The target is the PEPxxWA-CTERM sorting domain-containing protein from Sphingomonas aliaeris.

Target sequence: MKMMNKALLGAAVAVSALSAATPALATVYVVNRTIGGASVIGTITTDSTIGVIREGNITDFSLTFDGSAGPLTANKATGTTIVVGSALVASATEMTFDYSSSENGLILGMNDFSAFLCSVSVDISCTGGDKGVTQIIYNNAAFIQPLTGVQAFATVATAAVPEPATWGMMIAGFGVMGAALRTRRRTMKVAFG

Starting antibody, heavy chain (H:) then light chain (L:), each numbered sequentially from its first residue: VH: EVQLVQSGGGLVQPGRSLRLSCTASGFTSRNYSESWVRQAPGKGLEWVGFILNLLRRTTTEYAASVKGRFTISRDDSKSIAYLQMNSLKTEDTAVYYCTRYENYITYWGQGTLVTVSS VL: DVVMTQSPLSLPVTPGEPASISCRSSQSYLNSDGDSLLDWYLQKPGQSPQLLIYLESNRFSGVPDRFSGSGSGTDFTLKISRVEAEDVGVYYCMQGTFYKPPTFGPGTKVDIK

Modelled complex:
């Protein structure tokens, strides 16, 4: 009985190796926008889907909104992600939004709407009046940029995390503790929680 | 040509329920920001509740005095907002207004009297 | 939460004289042009509130030019250059955005002396 318990503990060690899940692909896009006196700078992280980006394809974001009242930061864990329709499209080099489309919108920002980025097609508005725009809401003010057609929204900061499986296998080969400590600080490990 | 037309209201006893309706017409935006505001006899305007639709996501917020008793809902196909008022108290006696914010303008319904009295 | 105050709470007036009402908010909401999202309403006896001023200083359609709004930061003023008998009622300031609920001042009752 006691040796069978040690074998079960050995199986628990094997379960620990299985819990080192295959890293999912992630692609990071940079947002850098200034509209009037407000800016939004940061990243949108996807599951590396090429083509139409739905809300579920956005795995994280980290945005800093800045202006006269100083920086405000939002991310997916503490913020709001809304994607409506099919106008948000990712390629290997950029993410685009079609402002001349219909029934499309995007919001990334704080849960209390103190700061957020909103892009909408010609038939939807972010805050009541303006359609076919990108808006930065910052410190309860709206900063509005009218746009038409398909426009670049964000650009790839780096290639899709090009070797998450390769990095995972090399890290596993060296040993778990050093690699695990470094990977604990990345949002990619949150996806396996 | 924009309008908010209210219906419902009346006299009810404490502990009972009532539903108010607000029909919106002439508004162009599919997103909406709508509130219920009440005014007790001889008192000021008091915000009661808020329903926000932003990119097809709906959120609600309520004043502490009504939270858990009042519920805002909407039939978006008919543009009708509802205020469901449960467990009514005498201090809920007021004229109830629906409002809608669009393009920096707050539009008001005509008001509906609710009297809660034993 | 935004707290709104008004001064005075009661304002007896003589027809033909100017009147002034102050409003203060704990926080100023702005549009992208820097205009405060502050409205003024008049509620005449037995009626619903009527919009007078929006975006701090813009007169709503049909509002007489004797009404004017101004402000700086979190302090706002409604002025009536010559009060008329039809101006009797309660004046409210209100602040709100599309994404946040409105908040109201306590009201200023304007009456003929």
């Amino acid at each position: 009985m006691k040796m069978m318990n040690k074998a079960l503990l050995g199986a628990a060690v094997a379960v620990s190796a299985l819990s080192a899940a295959t890293p999912a692909l992630a692609t990071v896009y940079v947002v850098n926008r200034t509209i009037g006196g407000a800016s939004v700078i940061g990243t949108i992280t996807t599951d590396s889907t090429i083509g139409v980006i739905r809300e579920g394809n956005i795995t994280d974001f980290s945005l800093t909104f800045d202006g006269s009242a100083g920086p405000l930061t939002a991310n997916k864990a503490t913020g709001t992600t809304i994607v409506v329709g099919s106008a948000l499209v990712a390629s290997a080099t950029e993410m685009t939004f079609d402002y001349s489309s219909s029934e499309n919108g995007l919001i990334l920002g704080m849960n209390d709407f103190s700061a957020f980025l909103c892009s909408v097609s010609v038939d939807i508005s972010c805050t009541g009046g303006d359609k076919g725009v990108t808006q930065i809401i910052y410190n309860n003010a709206a900063f509005i940029q009218p746009l038409t057609g398909v426009q670049a929204f964000a650009t790839v900061a780096t290639a899709a995390v090009p070797e998450p499986a390769t990095w995972g296998m090399m890290i596993a080969g060296f040993g778990v503790m050093g690699a695990a400590l470094r990977t604990r600080r990345r949002t990619m490990k949150v996806a396996f929680g | 040509e924009v309008q908010l037309v209210q219906s419902g209201g009346g006299l009810v006893q404490p502990g009972r329920s009532l539903r108010l309706s607000c029909t919106a017409s002439g508004f162009t935006s599919r997103n909406y920001s709508e509130s219920w505001v009440r005014q007790a006899p001889g008192k000021g305007l008091e915000w009661v509740g808020f329903i926000l639709n932003l990119l097809r996501r709906t959120t609600t917020e309520y004043a502490a005095s009504v939270k858990g008793r009042f519920t805002i809902s909407r039939d978006d196909s008919k543009s009708i907002a509802y205020l469901q008022m449960n467990s009514l108290k005498t201090e809920d006696t007021a004229v109830y207004y629906c409002t809608r914010y669009e393009n920096y303008i707050t539009y008001w319904g005509q008001g509906t009297l609710v009297t809660v009295s034993s | 939460d935004v707290v709104m105050t008004q001064s005075p709470l009661s304002l007896p007036v003589t027809p033909g004289e100017p009147a002034s009402i102050s409003c203060r908010s704990s926080q100023s909401y702005l549009n992208s042009d820097g205009d405060s999202l502050l409205d003024w309403y008049l509620q005449k006896p037995g009626q619903s509130p009527q919009l007078l001023i929006y975006l701090e200083s813009n007169r709503f359609s049909g509002v007489p030019d004797r009404f004017s709004g101004s402000g700086s930061g979190t302090d706002f003023t409604l002025k009536i250059s010559r009060v008329e008998a039809e101006d009797v009622g309660v004046y409210y300031c209100m602040q709100g955005t599309f994404y946040k609920p409105p908040t109201f001042g306590p009201g200023t009752k304007v009456d003929i002396k």

Every structure and every outcome below is computed: a model's prediction, not a laboratory measurement, decides how each replacement fares.

### Round 1: H:Leu55 and L:Thr97

H:Leu55, in CDR-H2, lies against the target's Ile82, Gly105, Leu106 and Ile107. L:Thr97, in CDR-L3, has no lasting contact with the target. What follows from changing H: leucine 55 to arginine and L: threonine 97 to isoleucine together?

The pair is predicted to weaken binding severely, so the starting antibody remains the working design. The model cannot place the variant reliably, which leaves no new contacts to read. A likely reason is that arginine brings a positive charge to a largely nonpolar patch, though two replacements are tangled together here.

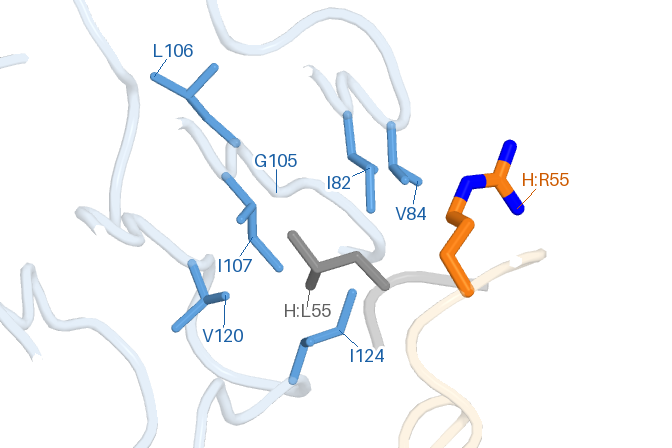
Close-up of H: leucine 55 to arginine, with the old side chain gray, the new one orange and the target's residues blue, among them Ile82, Leu106 and Ile107. Only one of the repeated predictions is pictured each time, with dashes for its possible hydrogen bonds; the discussion ignores those that don't recur across predictions.

### Round 2: H:Leu55 alone

How does the antibody fare if H: leucine 55 to arginine is made by itself, with L:Thr97 left in place? The leucine's nonpolar neighbors on the target are the same as before.

By the model, this variant too is far less likely to bind, and the working design stands. Again there is no dependable placement. The arginine alone is therefore enough to cause a large predicted loss, which fits the idea that a charged side chain suits this greasy surface poorly. Whether L: isoleucine 97 adds any harm remains unknown.

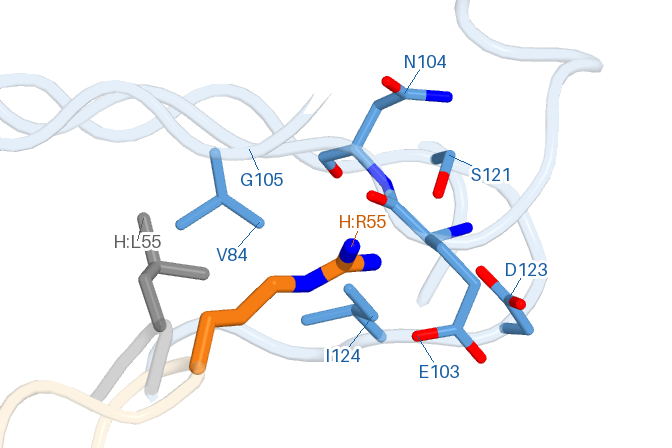
Close-up of H: leucine 55 to arginine laid onto the earlier design's pose, with the target's Val84, Glu103, Gly105 and Ile124 among the residues drawn.

### Round 3: H:Thr28, H:Leu55 and L:Phe98

Now three side chains change: H: threonine 28 to valine, H: leucine 55 to alanine and L: phenylalanine 98 to alanine. H:Thr28, in CDR-H1, makes only slight contact with the target's Lys131. H:Leu55 covers its nonpolar patch, and L:Phe98, in CDR-L3, rests on Thr127 and Gly128. Can smaller nonpolar groups do the work of the leucine and phenylalanine?

The model expects a large loss of binding, and the set is dropped. No trustworthy pose emerges. Alanine is nonpolar but small, so it probably covers less of the target at both positions. The set cannot show which replacement matters most.

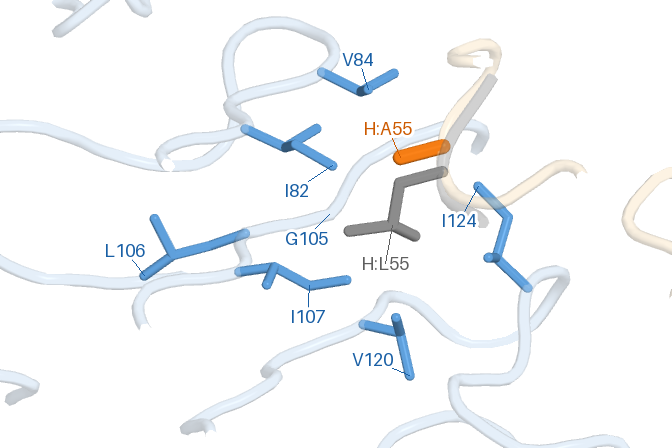
Close-up of H: leucine 55 to alanine laid onto the earlier design's pose, with the target's Ile82, Leu106, Ile107 and Ile124 among the residues drawn.

### Round 4: H:Arg57, L:Leu37 and L:Tyr99

H:Arg57, in CDR-H2, forms a salt bridge with the target's Glu55 and lies along Ile82. L:Tyr99, in CDR-L3, sits against Phe113, Phe116, Thr127 and Ile137. L:Leu37, in CDR-L1, has no lasting target contact. What is the effect of H: arginine 57 to glycine, L: leucine 37 to isoleucine and L: tyrosine 99 to phenylalanine?

Binding is predicted to weaken plainly, and the working design is unchanged. L:Phe99 keeps all four of the tyrosine's neighbors, while H:Gly57 has only a slight touch on Ile82. The pose shifts, and H:Arg56 trades its salt bridge with Glu103 for one with Glu55. Losing one of two positive charges that face these acidic residues may explain the decline, but the replacements are not separated.

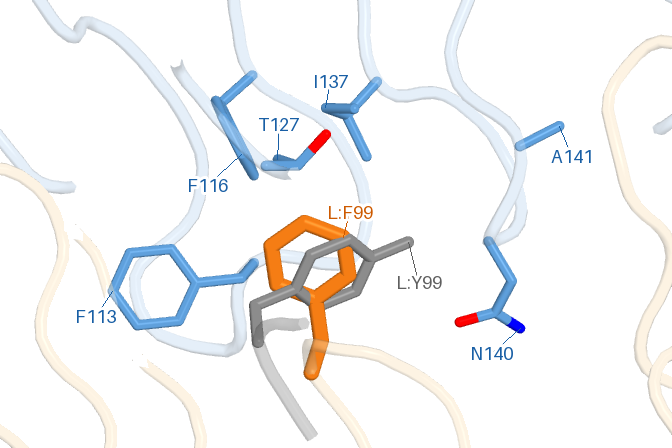
Close-up of L: tyrosine 99 to phenylalanine, with the target's Phe113, Phe116, Thr127 and Ile137 among the residues drawn.

### Round 5: H:Thr28 and L:Phe98

Suppose H:Leu55 stays, while H: threonine 28 to valine is joined by L: phenylalanine 98 to glycine. The threonine has its slight contact with Lys131, and the phenylalanine lies on Thr127 and Gly128. Does the antibody hold on?

It is less likely to bind, by the model, and the pair is not kept. Neither new residue has a lasting target contact. L:Lys100 loses its hydrogen bond to the backbone of Asp112 but gains others to Ser114 and Asn140. Glycine has no side chain to replace the aromatic surface, a probable source of the loss, although the valine cannot be excluded.

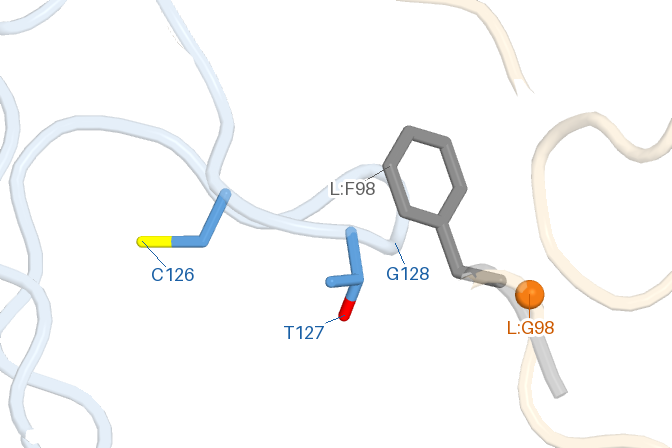
Close-up of L: phenylalanine 98 to glycine, with the target's Cys126, Thr127 and Gly128 drawn.

### Round 6: H:Arg56 and L:Tyr99

In the working design, H:Arg56 forms a salt bridge with Glu103 and lies along Val84; L:Tyr99 sits among Phe113, Phe116, Thr127 and Ile137. What happens with H: arginine 56 to proline and L: tyrosine 99 to aspartate?

A large drop in binding is predicted, and both original residues stay. The model gives no pose worth interpreting. The pair removes a positive charge that faces an acidic residue and puts a negative charge where an aromatic ring met mostly nonpolar side chains. Either change could plausibly hurt; their shares are unknown.

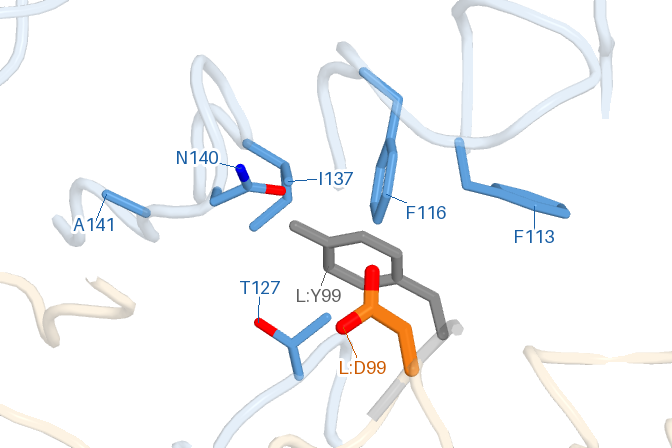
Close-up of L: tyrosine 99 to aspartate, with the target's Phe113, Phe116, Thr127 and Ile137 among the residues drawn.

### Round 7: H:Asn31, H:Leu54 and H:Thr58

H:Asn31, in CDR-H1, hydrogen-bonds to the backbone of the target's Ser125. H:Leu54, in CDR-H2, contacts Ile107, Phe113 and Cys126, while H:Thr58 has no lasting contact. How does the antibody respond to H: asparagine 31 to aspartate, H: leucine 54 to isoleucine and H: threonine 58 to valine?

The set is predicted to strengthen binding, and all three replacements enter the working design. Yet H:Asp31 keeps only slight contact with Ile124 and Ser125, and H:Ile54 retains Ile107 and Cys126 but not Phe113. Elsewhere, L:Lys100 gains a hydrogen bond to Ser114, and L:Ser32 exchanges a backbone hydrogen bond with Ala142 for side-chain contact. These mixed changes do not clearly explain the gain, and no single replacement earns the credit.

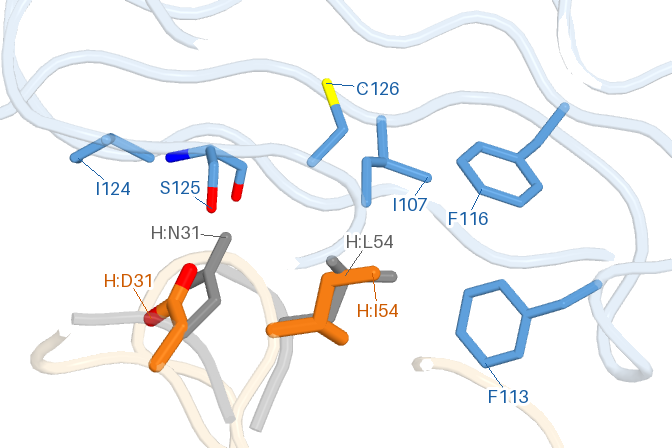
Close-up of H: leucine 54 to isoleucine and H: asparagine 31 to aspartate, with the target's Ile107, Phe113, Ser125 and Cys126 among the residues drawn.

### Round 8: L:Asn31

L:Asn31, in CDR-L1, has a slight contact with the target's Ala142. Is a longer, nonpolar side chain an advantage here, through L: asparagine 31 to methionine?

Predicted binding is about the same, so the asparagine stays. L:Met31 does settle against Ala142 and Ile144. The pose also shifts: H:Arg57 loses its salt bridge with Glu55, and L:Gln27 its hydrogen bond to Asn140, while H:Thr28 gains a hydrogen bond to Lys131. The new nonpolar contact may simply be offset by losses elsewhere.

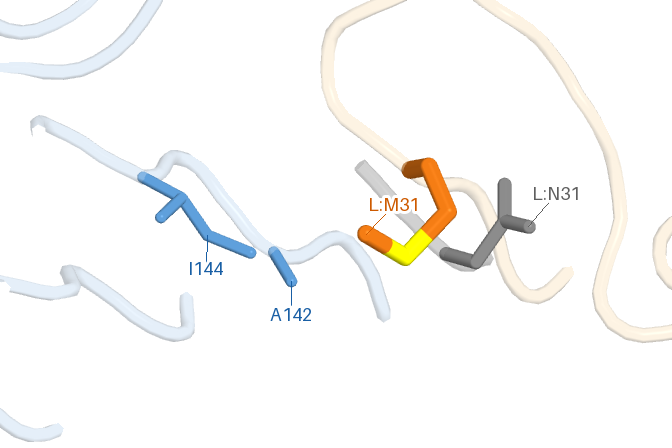
Close-up of L: asparagine 31 to methionine, with the target's Ala142 and Ile144 drawn.

### Round 9: H:Asn103 and L:Ser32

H:Asn103, in CDR-H3, grazes the target's Gly128 and Gly129. L:Ser32, in CDR-L1, rests on Ala142 and Ile144. What do H: asparagine 103 to histidine and L: serine 32 to valine do together?

The model foresees much weaker binding, and neither is adopted. H:His103 grazes the same two glycines, and L:Val32 has only slight contacts with Ala142, Phe143 and Ile144. The pose moves, and L:Lys100 loses its hydrogen bonds to Ser114 and the backbone of Asp112. Those lost polar contacts may contribute, but the pair does not reveal which replacement is responsible.

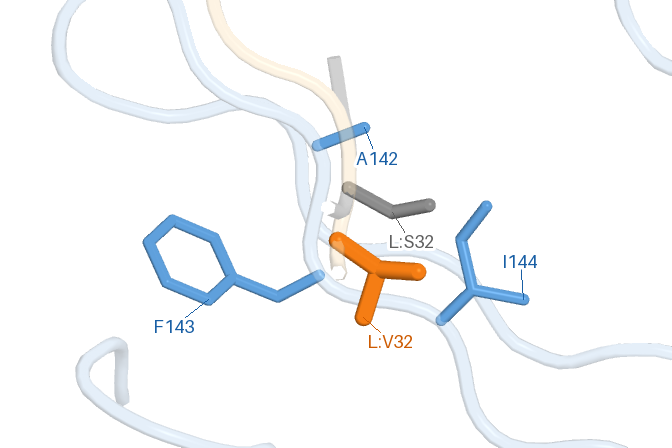
Close-up of L: serine 32 to valine, with the target's Ala142, Phe143 and Ile144 drawn.

### Round 10: H:Ser33, H:Asn103 and L:Tyr99

Consider H: serine 33 to valine, H: asparagine 103 to aspartate and L: tyrosine 99 to asparagine. H:Ser33, in CDR-H1, has no lasting target contact, H:Asn103 grazes two glycines, and L:Tyr99 holds its four neighbors. Can a small polar side chain stand in for the tyrosine?

This set is less likely to bind, by the model, and the working design stays put. L:Asn99 hydrogen-bonds to the backbone of Asp112 and Phe113, but keeps only Phe113 of the tyrosine's side-chain neighbors. The loss of aromatic surface probably outweighs the new polar contacts, though the other two replacements blur the verdict.

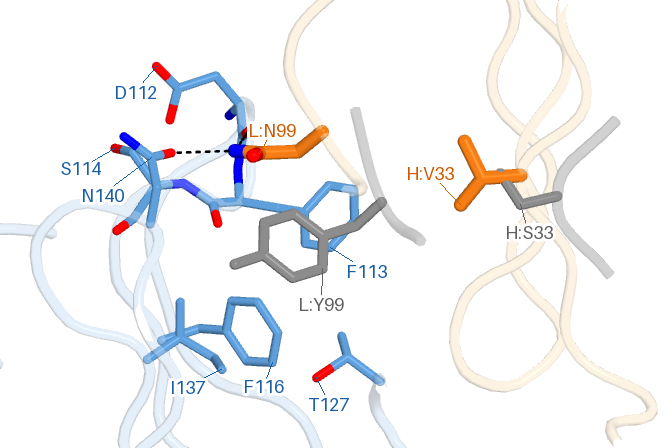
Close-up of L: tyrosine 99 to asparagine and H: serine 33 to valine, with the target's Asp112, Phe113, Phe116 and Ile137 among the residues drawn.

### Round 11: H:Ser29 and H:Asn103

H:Ser29, in CDR-H1, has no lasting contact with the target, and H:Asn103 still grazes Gly128 and Gly129. What if H: serine 29 to glutamate accompanies H: asparagine 103 to aspartate?

Binding is predicted to improve, and both replacements join the working design. H:Glu29 forms a salt bridge with the target's Lys131, while H:Asp103 has just a slight contact with Gly128. Opposite charges meeting at Lys131 offer a sensible explanation, but the aspartate's share is not isolated.

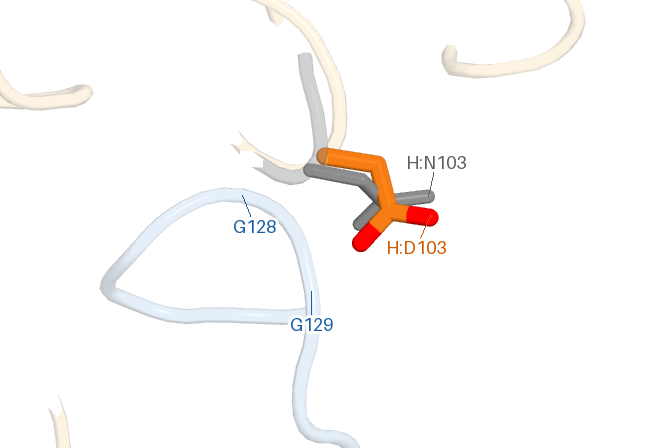
Close-up of H: asparagine 103 to aspartate, with the target's Gly128 and Gly129 drawn.

### Round 12: H:Asp31, H:Ile54 and L:Lys100

Two earlier replacements are now reversed, H: aspartate 31 to asparagine and H: isoleucine 54 to leucine, alongside L: lysine 100 to serine. The aspartate lightly meets Ile124 and Ser125; the isoleucine covers Ile107 and Cys126. L:Lys100, in CDR-L3, hydrogen-bonds to Ser114, Asn140 and the backbone of Asp112, and lies along Phe113. Where does this leave binding?

Far weaker, the model predicts, so all three are rejected. H:Asn31 regains its hydrogen bond to the backbone of Ser125, and H:Leu54 reaches Ile107 and Phe113. L:Ser100, however, has no lasting target contact. The shorter side chain's loss of the lysine's contacts is a plausible cause, but not a proven one.

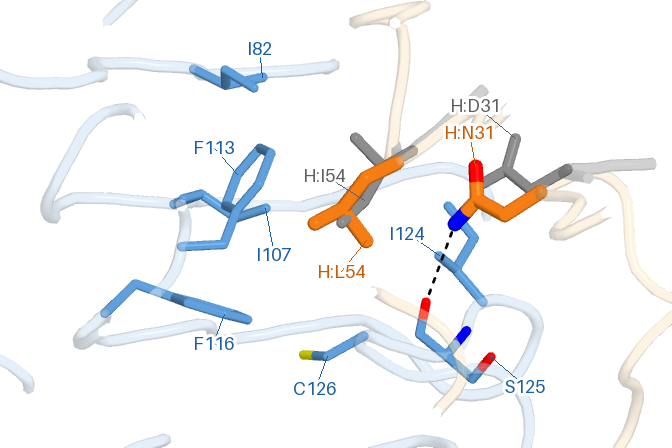
Close-up of H: isoleucine 54 to leucine and H: aspartate 31 to asparagine, with the target's Ile107, Phe113, Ser125 and Cys126 among the residues drawn.

### Round 13: H:Leu55, L:Gln27 and L:Lys100

H:Leu55 now touches Ile124 as well as Ile82, Gly105, Leu106 and Ile107. L:Gln27, in CDR-L1, hydrogen-bonds to Asn140, and L:Lys100 keeps its polar contacts. What becomes of the antibody after H: leucine 55 to serine, L: glutamine 27 to glycine and L: lysine 100 to threonine?

The prediction is a large loss, and the working design remains as it is. No reliable pose is available. All three side chains shrink, and serine is also polar where leucine met nonpolar neighbors, so lost contact is a fair guess without saying whose loss counts most.

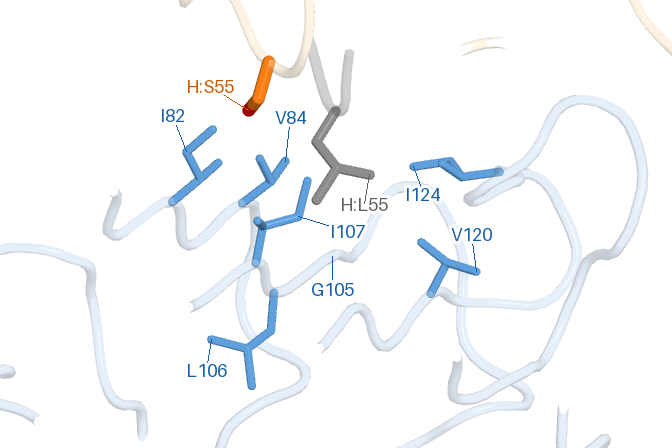
Close-up of H: leucine 55 to serine, with the target's Ile82, Leu106, Ile107 and Ile124 among the residues drawn.

### Round 14: H:Asn53

H:Asn53 belongs to CDR-H2 but has no lasting contact with the target. Does H: asparagine 53 to lysine, made alone, matter at all?

It is predicted to strengthen binding, and the lysine is carried forward. Since it was the only change, the gain belongs to this replacement. Even so, H:Lys53 makes no lasting target contact either, and the contacts do not explain the result.

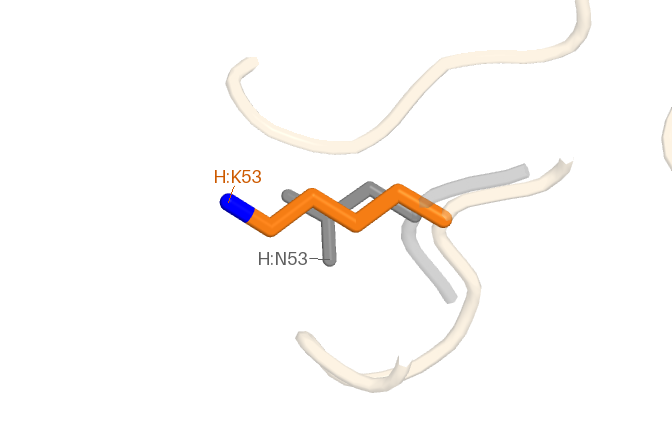
Close-up of H: asparagine 53 to lysine, with no target residue close enough to be drawn.

### Round 15: L:Tyr99 alone

L:Tyr99 still sits against Phe113, Phe116, Thr127 and Ile137. If L: tyrosine 99 to leucine is the only replacement, is a nonpolar side chain without a ring sufficient?

The variant is far less likely to bind, by the model, and the tyrosine stays. L:Leu99 keeps the same four neighbors, yet the pose shifts: H:Leu55 loses Ile124, and L:Leu30 loses backbone hydrogen bonds with Asn140 and Ala142. Leucine lacks the tyrosine's aromatic ring and hydroxyl, which may be why matching neighbors do not preserve predicted binding.

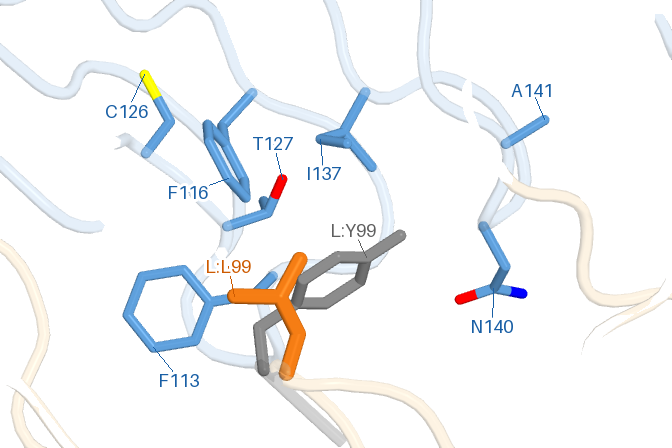
Close-up of L: tyrosine 99 to leucine, with the target's Phe113, Phe116, Thr127 and Ile137 among the residues drawn.

### The final design and what the target wants

The working design after round 14 is the overall best, with far stronger predicted binding than the starting antibody. It carries H:Glu29, H:Asp31, H:Lys53, H:Ile54, H:Val58 and H:Asp103.

Final antibody, heavy chain then light chain: VH: EVQLVQSGGGLVQPGRSLRLSCTASGFTERDYSESWVRQAPGKGLEWVGFILKILRRVTTEYAASVKGRFTISRDDSKSIAYLQMNSLKTEDTAVYYCTRYEDYITYWGQGTLVTVSS VL: DVVMTQSPLSLPVTPGEPASISCRSSQSYLNSDGDSLLDWYLQKPGQSPQLLIYLESNRFSGVPDRFSGSGSGTDFTLKISRVEAEDVGVYYCMQGTFYKPPTFGPGTKVDIK

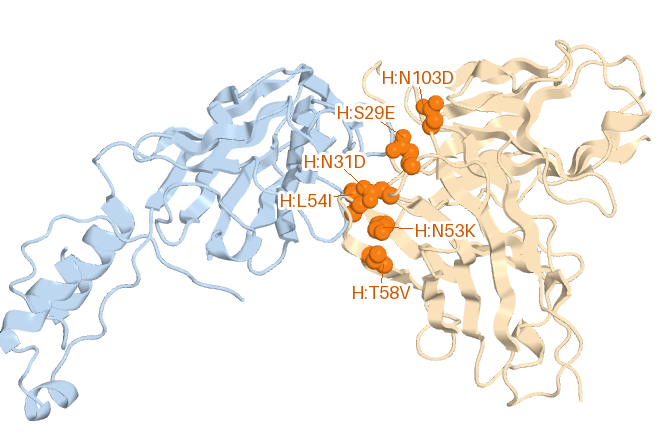
The whole final complex, target pale blue and binder pale orange, with the side chains that differ from the start shown as orange spheres.

The predictions favor a binder that matches both greasy and charged areas of this target. At H:55, a leucine suits the patch around Ile82, Leu106 and Ile107; arginine alone is very costly, and sets containing alanine or serine also fare badly. At L:99, tyrosine is the safest choice beside Phe113, Phe116 and Ile137. Leucine alone fails to replace it, and sets with phenylalanine, aspartate or asparagine all lose ground. L:Phe98 likewise appears to merit its aromatic bulk, though it was never changed alone.

Charge should be complementary. H:Arg30 and H:Arg56 face Glu103, H:Arg57 faces Glu55, and H:Glu29 faces Lys131. Keeping these pairings is reasonable, although none is tested in isolation. L:Lys100 also looks worth keeping for its polar contacts, since both sets that shorten it lose heavily.

H:Lys53 is favored on its own evidence, but for no visible reason. The gains that came with H:Asp31, H:Ile54, H:Val58 and H:Asp103 belong to groups, so their separate worth stays open. Above all, the predictions advise against putting charge into the nonpolar patch at H:55, or trusting that similar contacts guarantee similar binding.